# Substitutions in a minibinder against ATP synthase subunit delta

The target was ATP synthase subunit delta from Eubacteriales.

Target sequence: MAKRVSSIYGNALFELAVEEKKMDALLSEVQTLQQILLENADLLSLLNHPEVSKIEKLDLLKNIFSGRASDEVLGFLSIIVEKDRQKDIPKIFEFFVDKAKEYKGIGKVKVVSATELSARQKEKLTKRLLETTKYTSFEVDYQIDPALLGGLIIRIEDRVLDSSLKTQIEKLSKGLSKLSLEKEGVVGVG

Starting binder sequence: MLSRRDRRRLEREFFAFLDEFEEAVDRGADSGLSDAEIFARFFDSGQYRRFLRFLRLYYRNRRR

Modelled complex:
Amino acid sequence: MAKRVSSIYGNALFELAVEEKKMDALLSEVQTLQQILLENADLLSLLNHPEVSKIEKLDLLKNIFSGRASDEVLGFLSIIVEKDRQKDIPKIFEFFVDKAKEYKGIGKVKVVSATELSARQKEKLTKRLLETTKYTSFEVDYQIDPALLGGLIIRIEDRVLDSSLKTQIEKLSKGLSKLSLEKEGVVGVG
Amino acid sequence: MLSRRDRRRLEREFFAFLDEFEEAVDRGADSGLSDAEIFARFFDSGQYRRFLRFLRLYYRNRRR
Repeated sequence: MAKRVSSIYGNALFELAVEEKKMDALLSEVQTLQQILLENADLLSLLNHPEVSKIEKLDLLKNIFSGRASDEVLGFLSIIVEKDRQKDIPKIFEFFVDKAKEYKGIGKVKVVSATELSARQKEKLTKRLLETTKYTSFEVDYQIDPALLGGLIIRIEDRVLDSSLKTQIEKLSKGLSKLSLEKEGVVGVG
Repeated sequence: MLSRRDRRRLEREFFAFLDEFEEAVDRGADSGLSDAEIFARFFDSGQYRRFLRFLRLYYRNRRR
């Protein structure tokens, strides 16, 4: 199944970054490459084109990413093309980025409120998340849903495929929502 | 630095290993293992350590 292939290759890049002690550099590179792929939508189409030979696809990678990607990342992409897995590159990168952020202690959280939170409310929320979790920082996705009658919905996104960790994150998300509603001074102020 | 003959042999071994590894993961999925169980099983195995060694050798040799 294509999802499992993404986890295999994404985790392989993650473990390489751990062993080579290059996590910060490789994470930055992969995020830059994600942006390049987003800005150049036809690149994946060319890599997946049946009339383009594998040698031509490998040359395309070198021409586009030389000077923009390290030898490690370019070699990794070359392996993906050799295995005809280039359609999975976006998911492979997404898997790697999620694993790298978890490794670095960066939590990802979605916060839905009826109205836009003030800067002070956002700061209090982030402080409370740091105090109640193992994470050292958070990437917070703030969304507004006017149909929400009050309070906040807070979900910490599970980036690991471990079912027990997913359950722990769900319990924490419910606890933070309850804490916010009961204590008001952090997140109950709409 | 590996010779051209040795590089080609390593590449053949590496991609044969990747074929076997992907098939083993697919068999685990077909047997009803969750993604987490497959992940833990194959990343705790000697197969995964072998994969990482090949990966390092592969891209090192492509630099040259």

All structures and effects on binding were computed rather than measured, and reflect how a structure prediction model judged the interface.

## Trial 1: E22->D

Carrying E22->D, the binder was predicted to bind worse than the parent sequence, here the starting design. The substitution shortened an acidic side chain in binder helix 1. Neither version docked convincingly, so no contact could explain the difference, and the substitution was discarded.

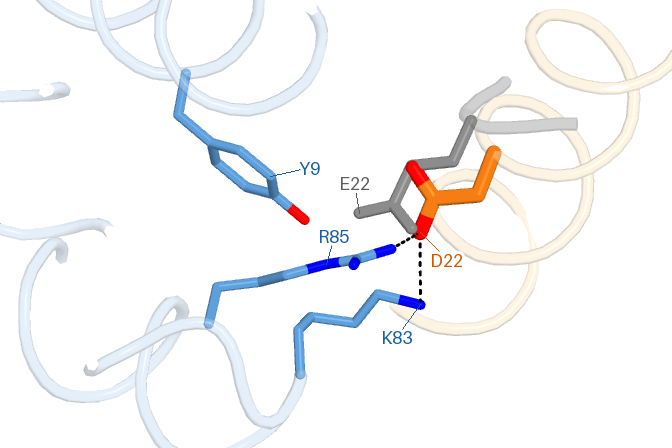
E22->D near target Y9, K83 and R85, with the old side chain gray, the new one orange and target residues blue. Each close-up shows one of several predicted models, with close polar atoms joined by dashes; a bond that most other predictions lack is treated as absent in the text.

## Trial 2: I38->E

Predicted binding after I38->E was weaker. A charge replaced a hydrophobic side chain in binder helix 2, but both placements on the target were unreliable and the cause remained open. I38 was retained.

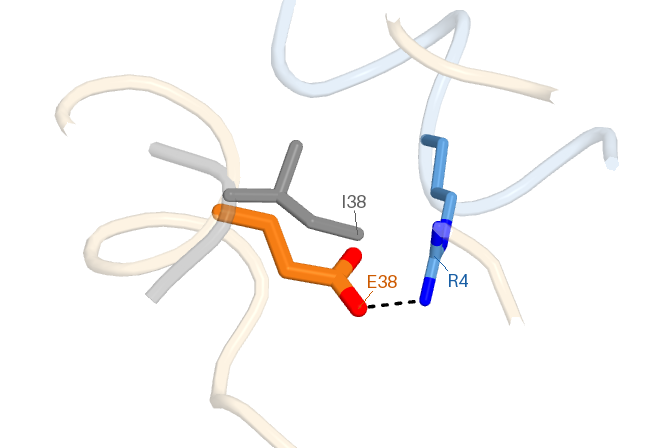
I38->E near target R4.

## Trial 3: D19->T and Y59->L

The binder was modified through D19->T and Y59->L, and its predicted affinity rose sharply. It now had a credible docked position: T19 in helix 1 hydrogen-bonded to target K83, and L59 in helix 3 packed against target G75. Glycine leaves the target helix exposed, which may suit a compact hydrophobic partner. The contribution of each substitution could not be separated, and both entered the parent sequence.

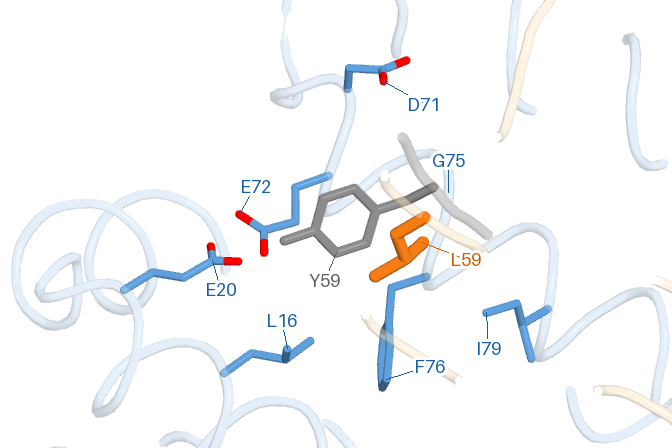
Y59->L beside target G75 and its neighbors, including E72, F76 and I79.

## Trial 4: F15->R

With F15->R, the binder was expected to bind far worse than the parent sequence. In helix 1, F15 had rested against target I79, E82 and K83, whereas the variant had no dependable placement. Arginine probably replaced the ring's nonpolar surface poorly and brought a positive charge near target K83. F15 stayed.

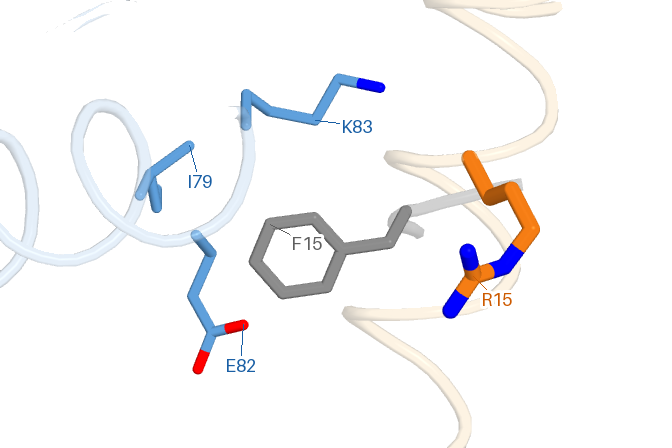
F15->R near target I79, E82 and K83, with the variant overlaid on the parent pose.

## Trial 5: F51->E

Modelled binding after F51->E was much weaker. F51 in helix 3 had covered target I8 and A12, and without it the docking became uncertain. These nonpolar residues offer a carboxylate nothing in return for shedding water, a likely reason for the loss. The substitution was dropped.

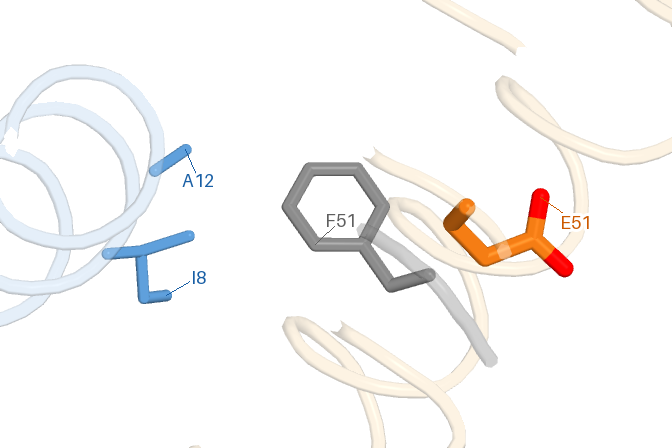
F51->E near target I8 and A12.

## Trial 6: L18->K

The substitution L18->K modified helix 1, and predicted affinity fell steeply. Binder L18 had packed against target Y9 and K83, but the lysine variant found no reliable position. Lysine plausibly both spoiled the hydrophobic fit and repelled target K83. L18 was kept.

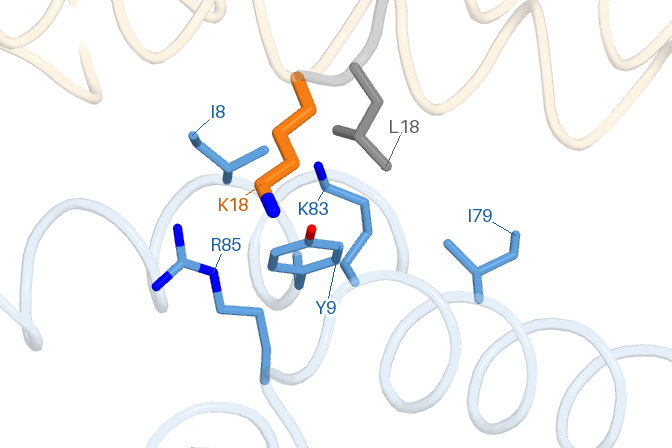
L18->K near target Y9, K83 and R85, with the variant overlaid on the parent pose.

## Trial 7: Y48->R

Carrying Y48->R, the binder was predicted to bind less well than the parent sequence. Y48 in helix 3 had hydrogen-bonded to the target backbone at I8 and A12, and had both bonded to and packed against target N11. R48 instead lay against target E15 and formed a salt bridge with it.

Elsewhere, binder F39 reached target N11 and binder E11 no longer sat close to the like-charged target E82, but binder F43 left target S7 and I8. The gains apparently did not repay the lost hydrogen bonds and aromatic packing, and Y48 remained.

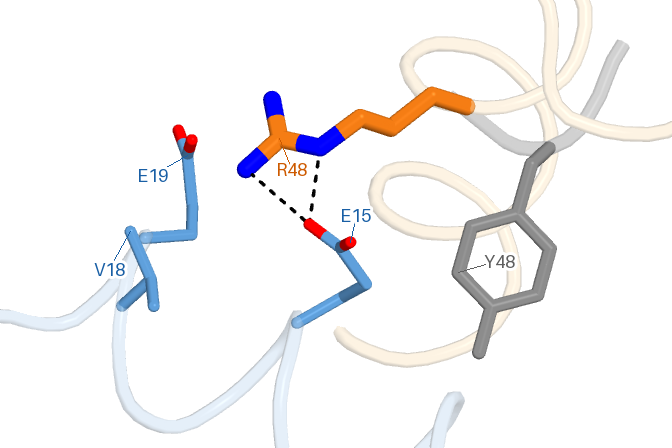
Y48->R near target E15, V18 and E19, with the parent binder overlaid on the new pose.

## Trial 8: R63->A

Computed binding after R63->A was stronger. R63, in the binder's C-terminal loop, had made no lasting contact with the target, and A63 only grazed target D71. So marginal a contact did not explain the gain, although trimming a flexible charge from an arginine-rich tail may have helped. A63 joined the parent sequence.

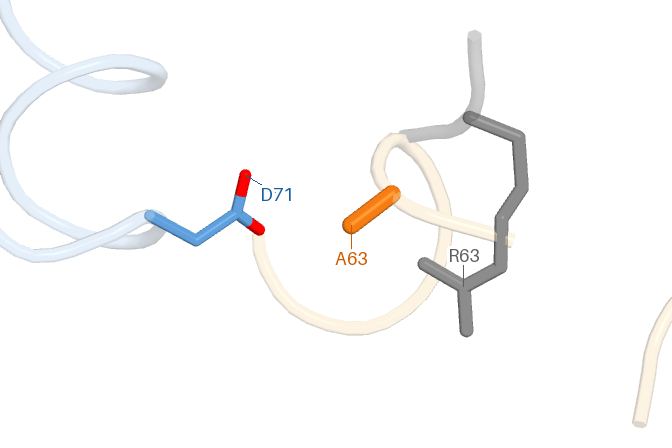
R63->A near target D71.

## Trial 9: R56->K and Y58->A

Helix 3 was modified through R56->K and Y58->A, and predicted affinity dropped greatly. Binder R56 had packed on target L16 and E19 and formed salt bridges with target E19 and E20, while binder Y58 had leaned on target I79. The variant could not be placed with confidence. Lysine kept the charge but has fewer hydrogen-bond donors, and alanine removed the ring, so either could have been responsible. Neither was adopted.

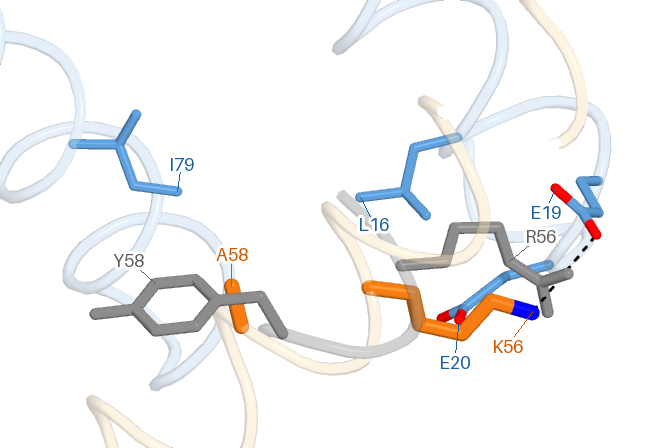
R56->K and Y58->A near target L16, E19, E20 and I79.

## Trial 10: Y58->F

Bearing Y58->F, the binder was expected to bind worse than the parent sequence. Both rings packed on target I79, so the contacts gave no explanation. The missing hydroxyl may have suited a partly exposed position in helix 3. Y58 stayed.

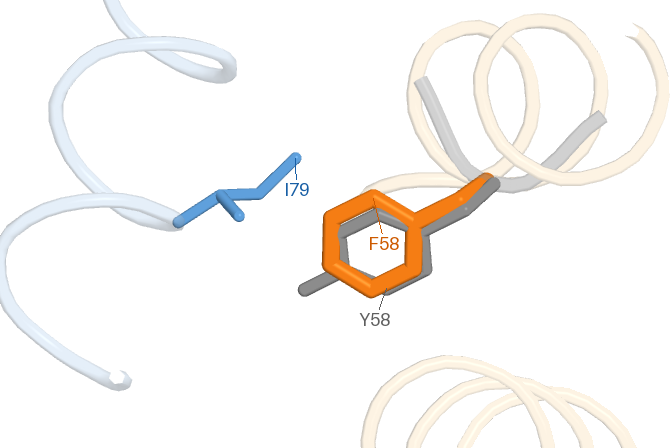
Y58->F beside target I79.

## Trial 11: F21->H and Y58->Q

Predicted binding after F21->H and Y58->Q was far weaker. F21 in binder helix 1 had packed on target I8, and Y58 in helix 3 on target I79. With more polar side chains at both positions, no convincing complex formed. Poorer coverage of the isoleucines was a plausible cause, though neither substitution could be singled out. Both were discarded.

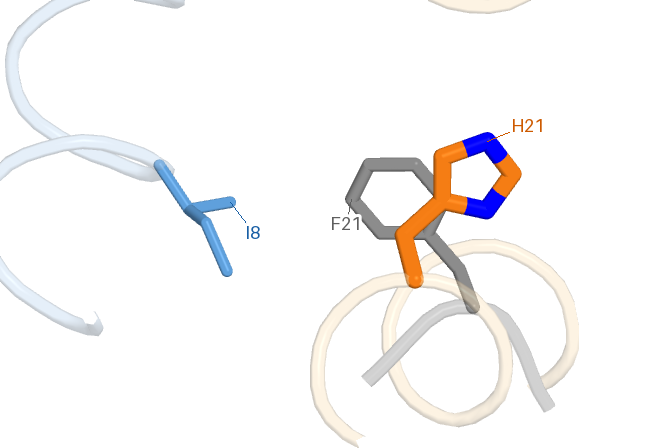
F21->H near target I8.

## Trial 12: L18->I

The binder was altered by L18->I, and its modelled affinity fell. I18 in helix 1 still packed on target K83 but lost leucine's contact with target Y9. The salt bridge to target R4 also passed from binder D26 to D35. Isoleucine branches closer to the backbone, so this position appeared to need leucine's shape as well as the hydrophobicity that lysine had lacked. L18 was retained.

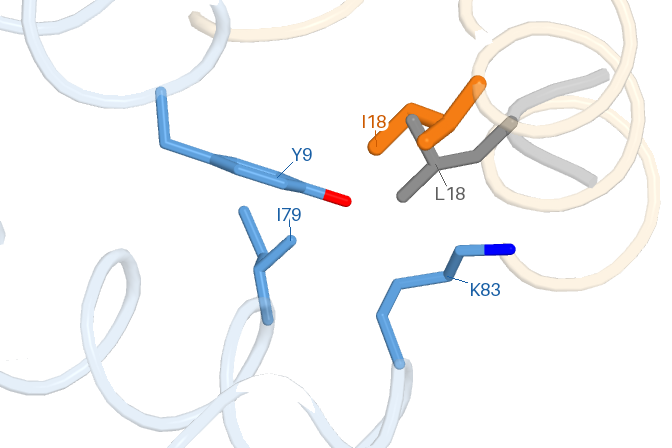
L18->I near target Y9, I79 and K83.

## Trial 13: E22->R

Carrying E22->R, the binder was predicted to bind much worse than the parent sequence. E22 in helix 1 had hydrogen-bonded to target Y9 and formed salt bridges with target K83 and R85. After the charge reversal the docking was unreliable, probably because arginine faced two positive residues. The earlier result with aspartate, though from uncertain structures, suggested that length mattered too. E22 stayed.

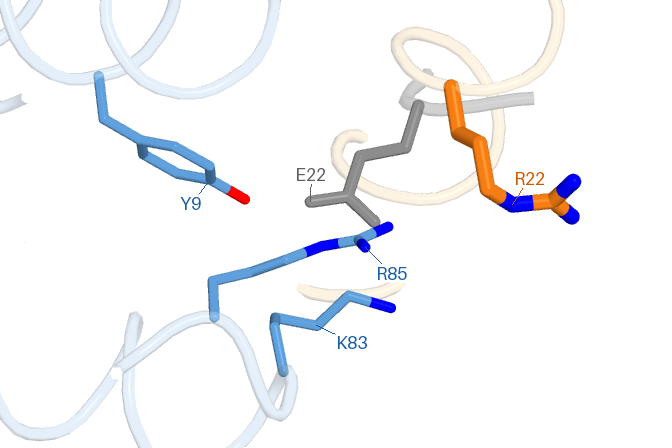
E22->R near target Y9, K83 and R85, with the variant overlaid on the parent pose.

## Trial 14: F51->E

Computed binding after F51->E, now made in the parent sequence containing A63, was far weaker. Binder F51 had packed on target A12, and the glutamate variant again lacked a trustworthy placement. The repeat supported the inference that this patch needs nonpolar cover, and F51 was kept.

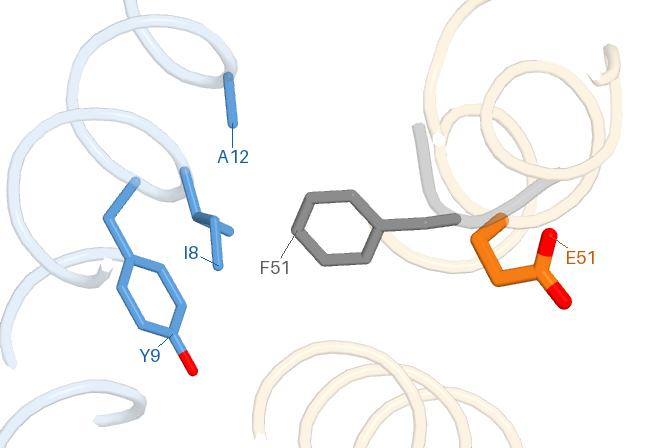
F51->E near target I8, Y9 and A12, with the variant overlaid on the parent pose.

## Trial 15: F17->L

Helix 1 was modified through F17->L, and predicted affinity rose. Neither side chain touched the target consistently. However, binder L55 gained packing on target A12, while binder Y48 stopped packing on target N11. The smaller residue may have acted indirectly by letting the binder's helices settle differently. L17 was carried forward.

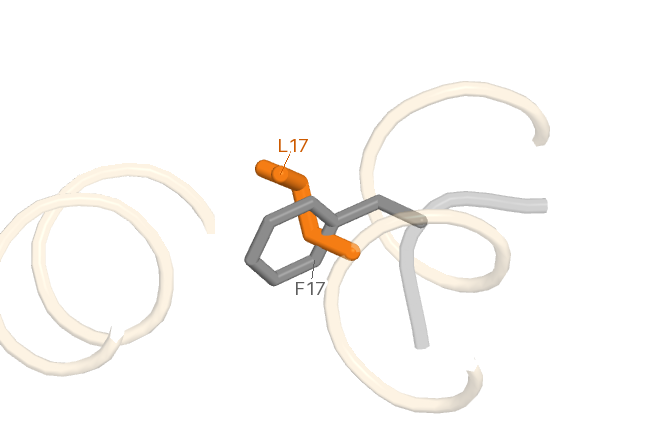
F17->L, with no target residue close enough to be drawn.

## Trial 16: F21->Y

With F21->Y, the binder was expected to bind far worse than the parent sequence. The helix 1 ring still packed on target I8, but binder F43 lost target S7 and I8, and binder Y48 lost its hydrogen bond to the target I8 backbone. New contacts formed from binder F39 to target N11, binder Y48 to target E15, and binder R62 to target S78, the last a hydrogen bond. The added hydroxyl may have disturbed a snug nonpolar cluster around target I8. F21 remained.

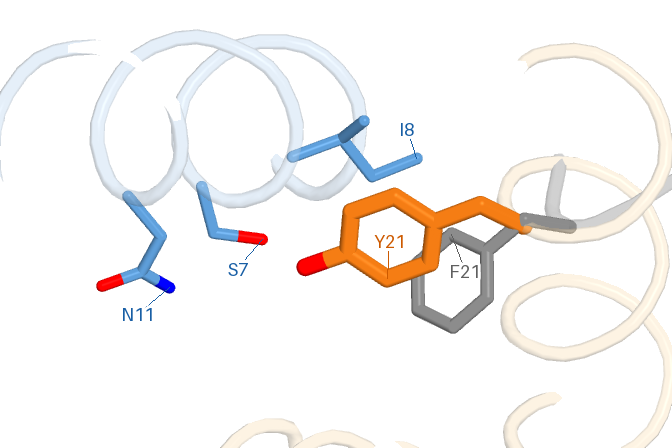
F21->Y near target S7, I8 and N11.

## The final design

The best design came from trial 15 and carried F17->L, D19->T, Y59->L and R63->A. It was predicted to bind far better than the starting design, with a confidently modelled interface.

Final binder sequence: MLSRRDRRRLEREFFALLTEFEEAVDRGADSGLSDAEIFARFFDSGQYRRFLRFLRLYLRNRAR

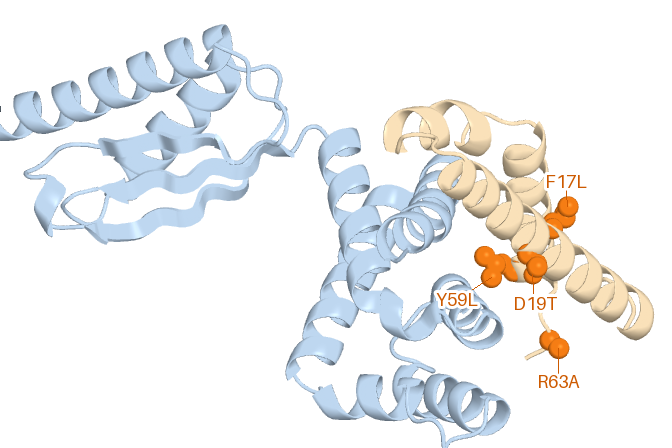
The final complex, with the target pale blue, the binder pale orange and side chains that differ from the start as orange spheres.

## What the predictions favored for this target

The predictions favored hydrophobic cover for the target's helical face: binder F21 and F43 on target I8, binder F51, L52 and L55 on target A12, binder F14, F15 and Y58 on target I79, and binder L59 on target G75. Shape and polarity counted, with leucine preferred at binder position 18, phenylalanine at 21 and tyrosine at 58.

The favored polar contacts were binder E22 with target Y9, K83 and R85, and binder Y48 with target N11 and the nearby backbone. Binder T19 also bonded to target K83, and binder D26, D35 and R60 paired with target R4, K3 and E20, respectively, though none of these was tested alone. Smaller side chains were favored at binder positions 17 and 63, which had little or no target contact.

The predictions argued against charges at the packing positions 15, 18 and 51 of the binder, a positive residue facing target K83 and R85, and trading the hydrogen bonds of binder Y48 for a salt bridge.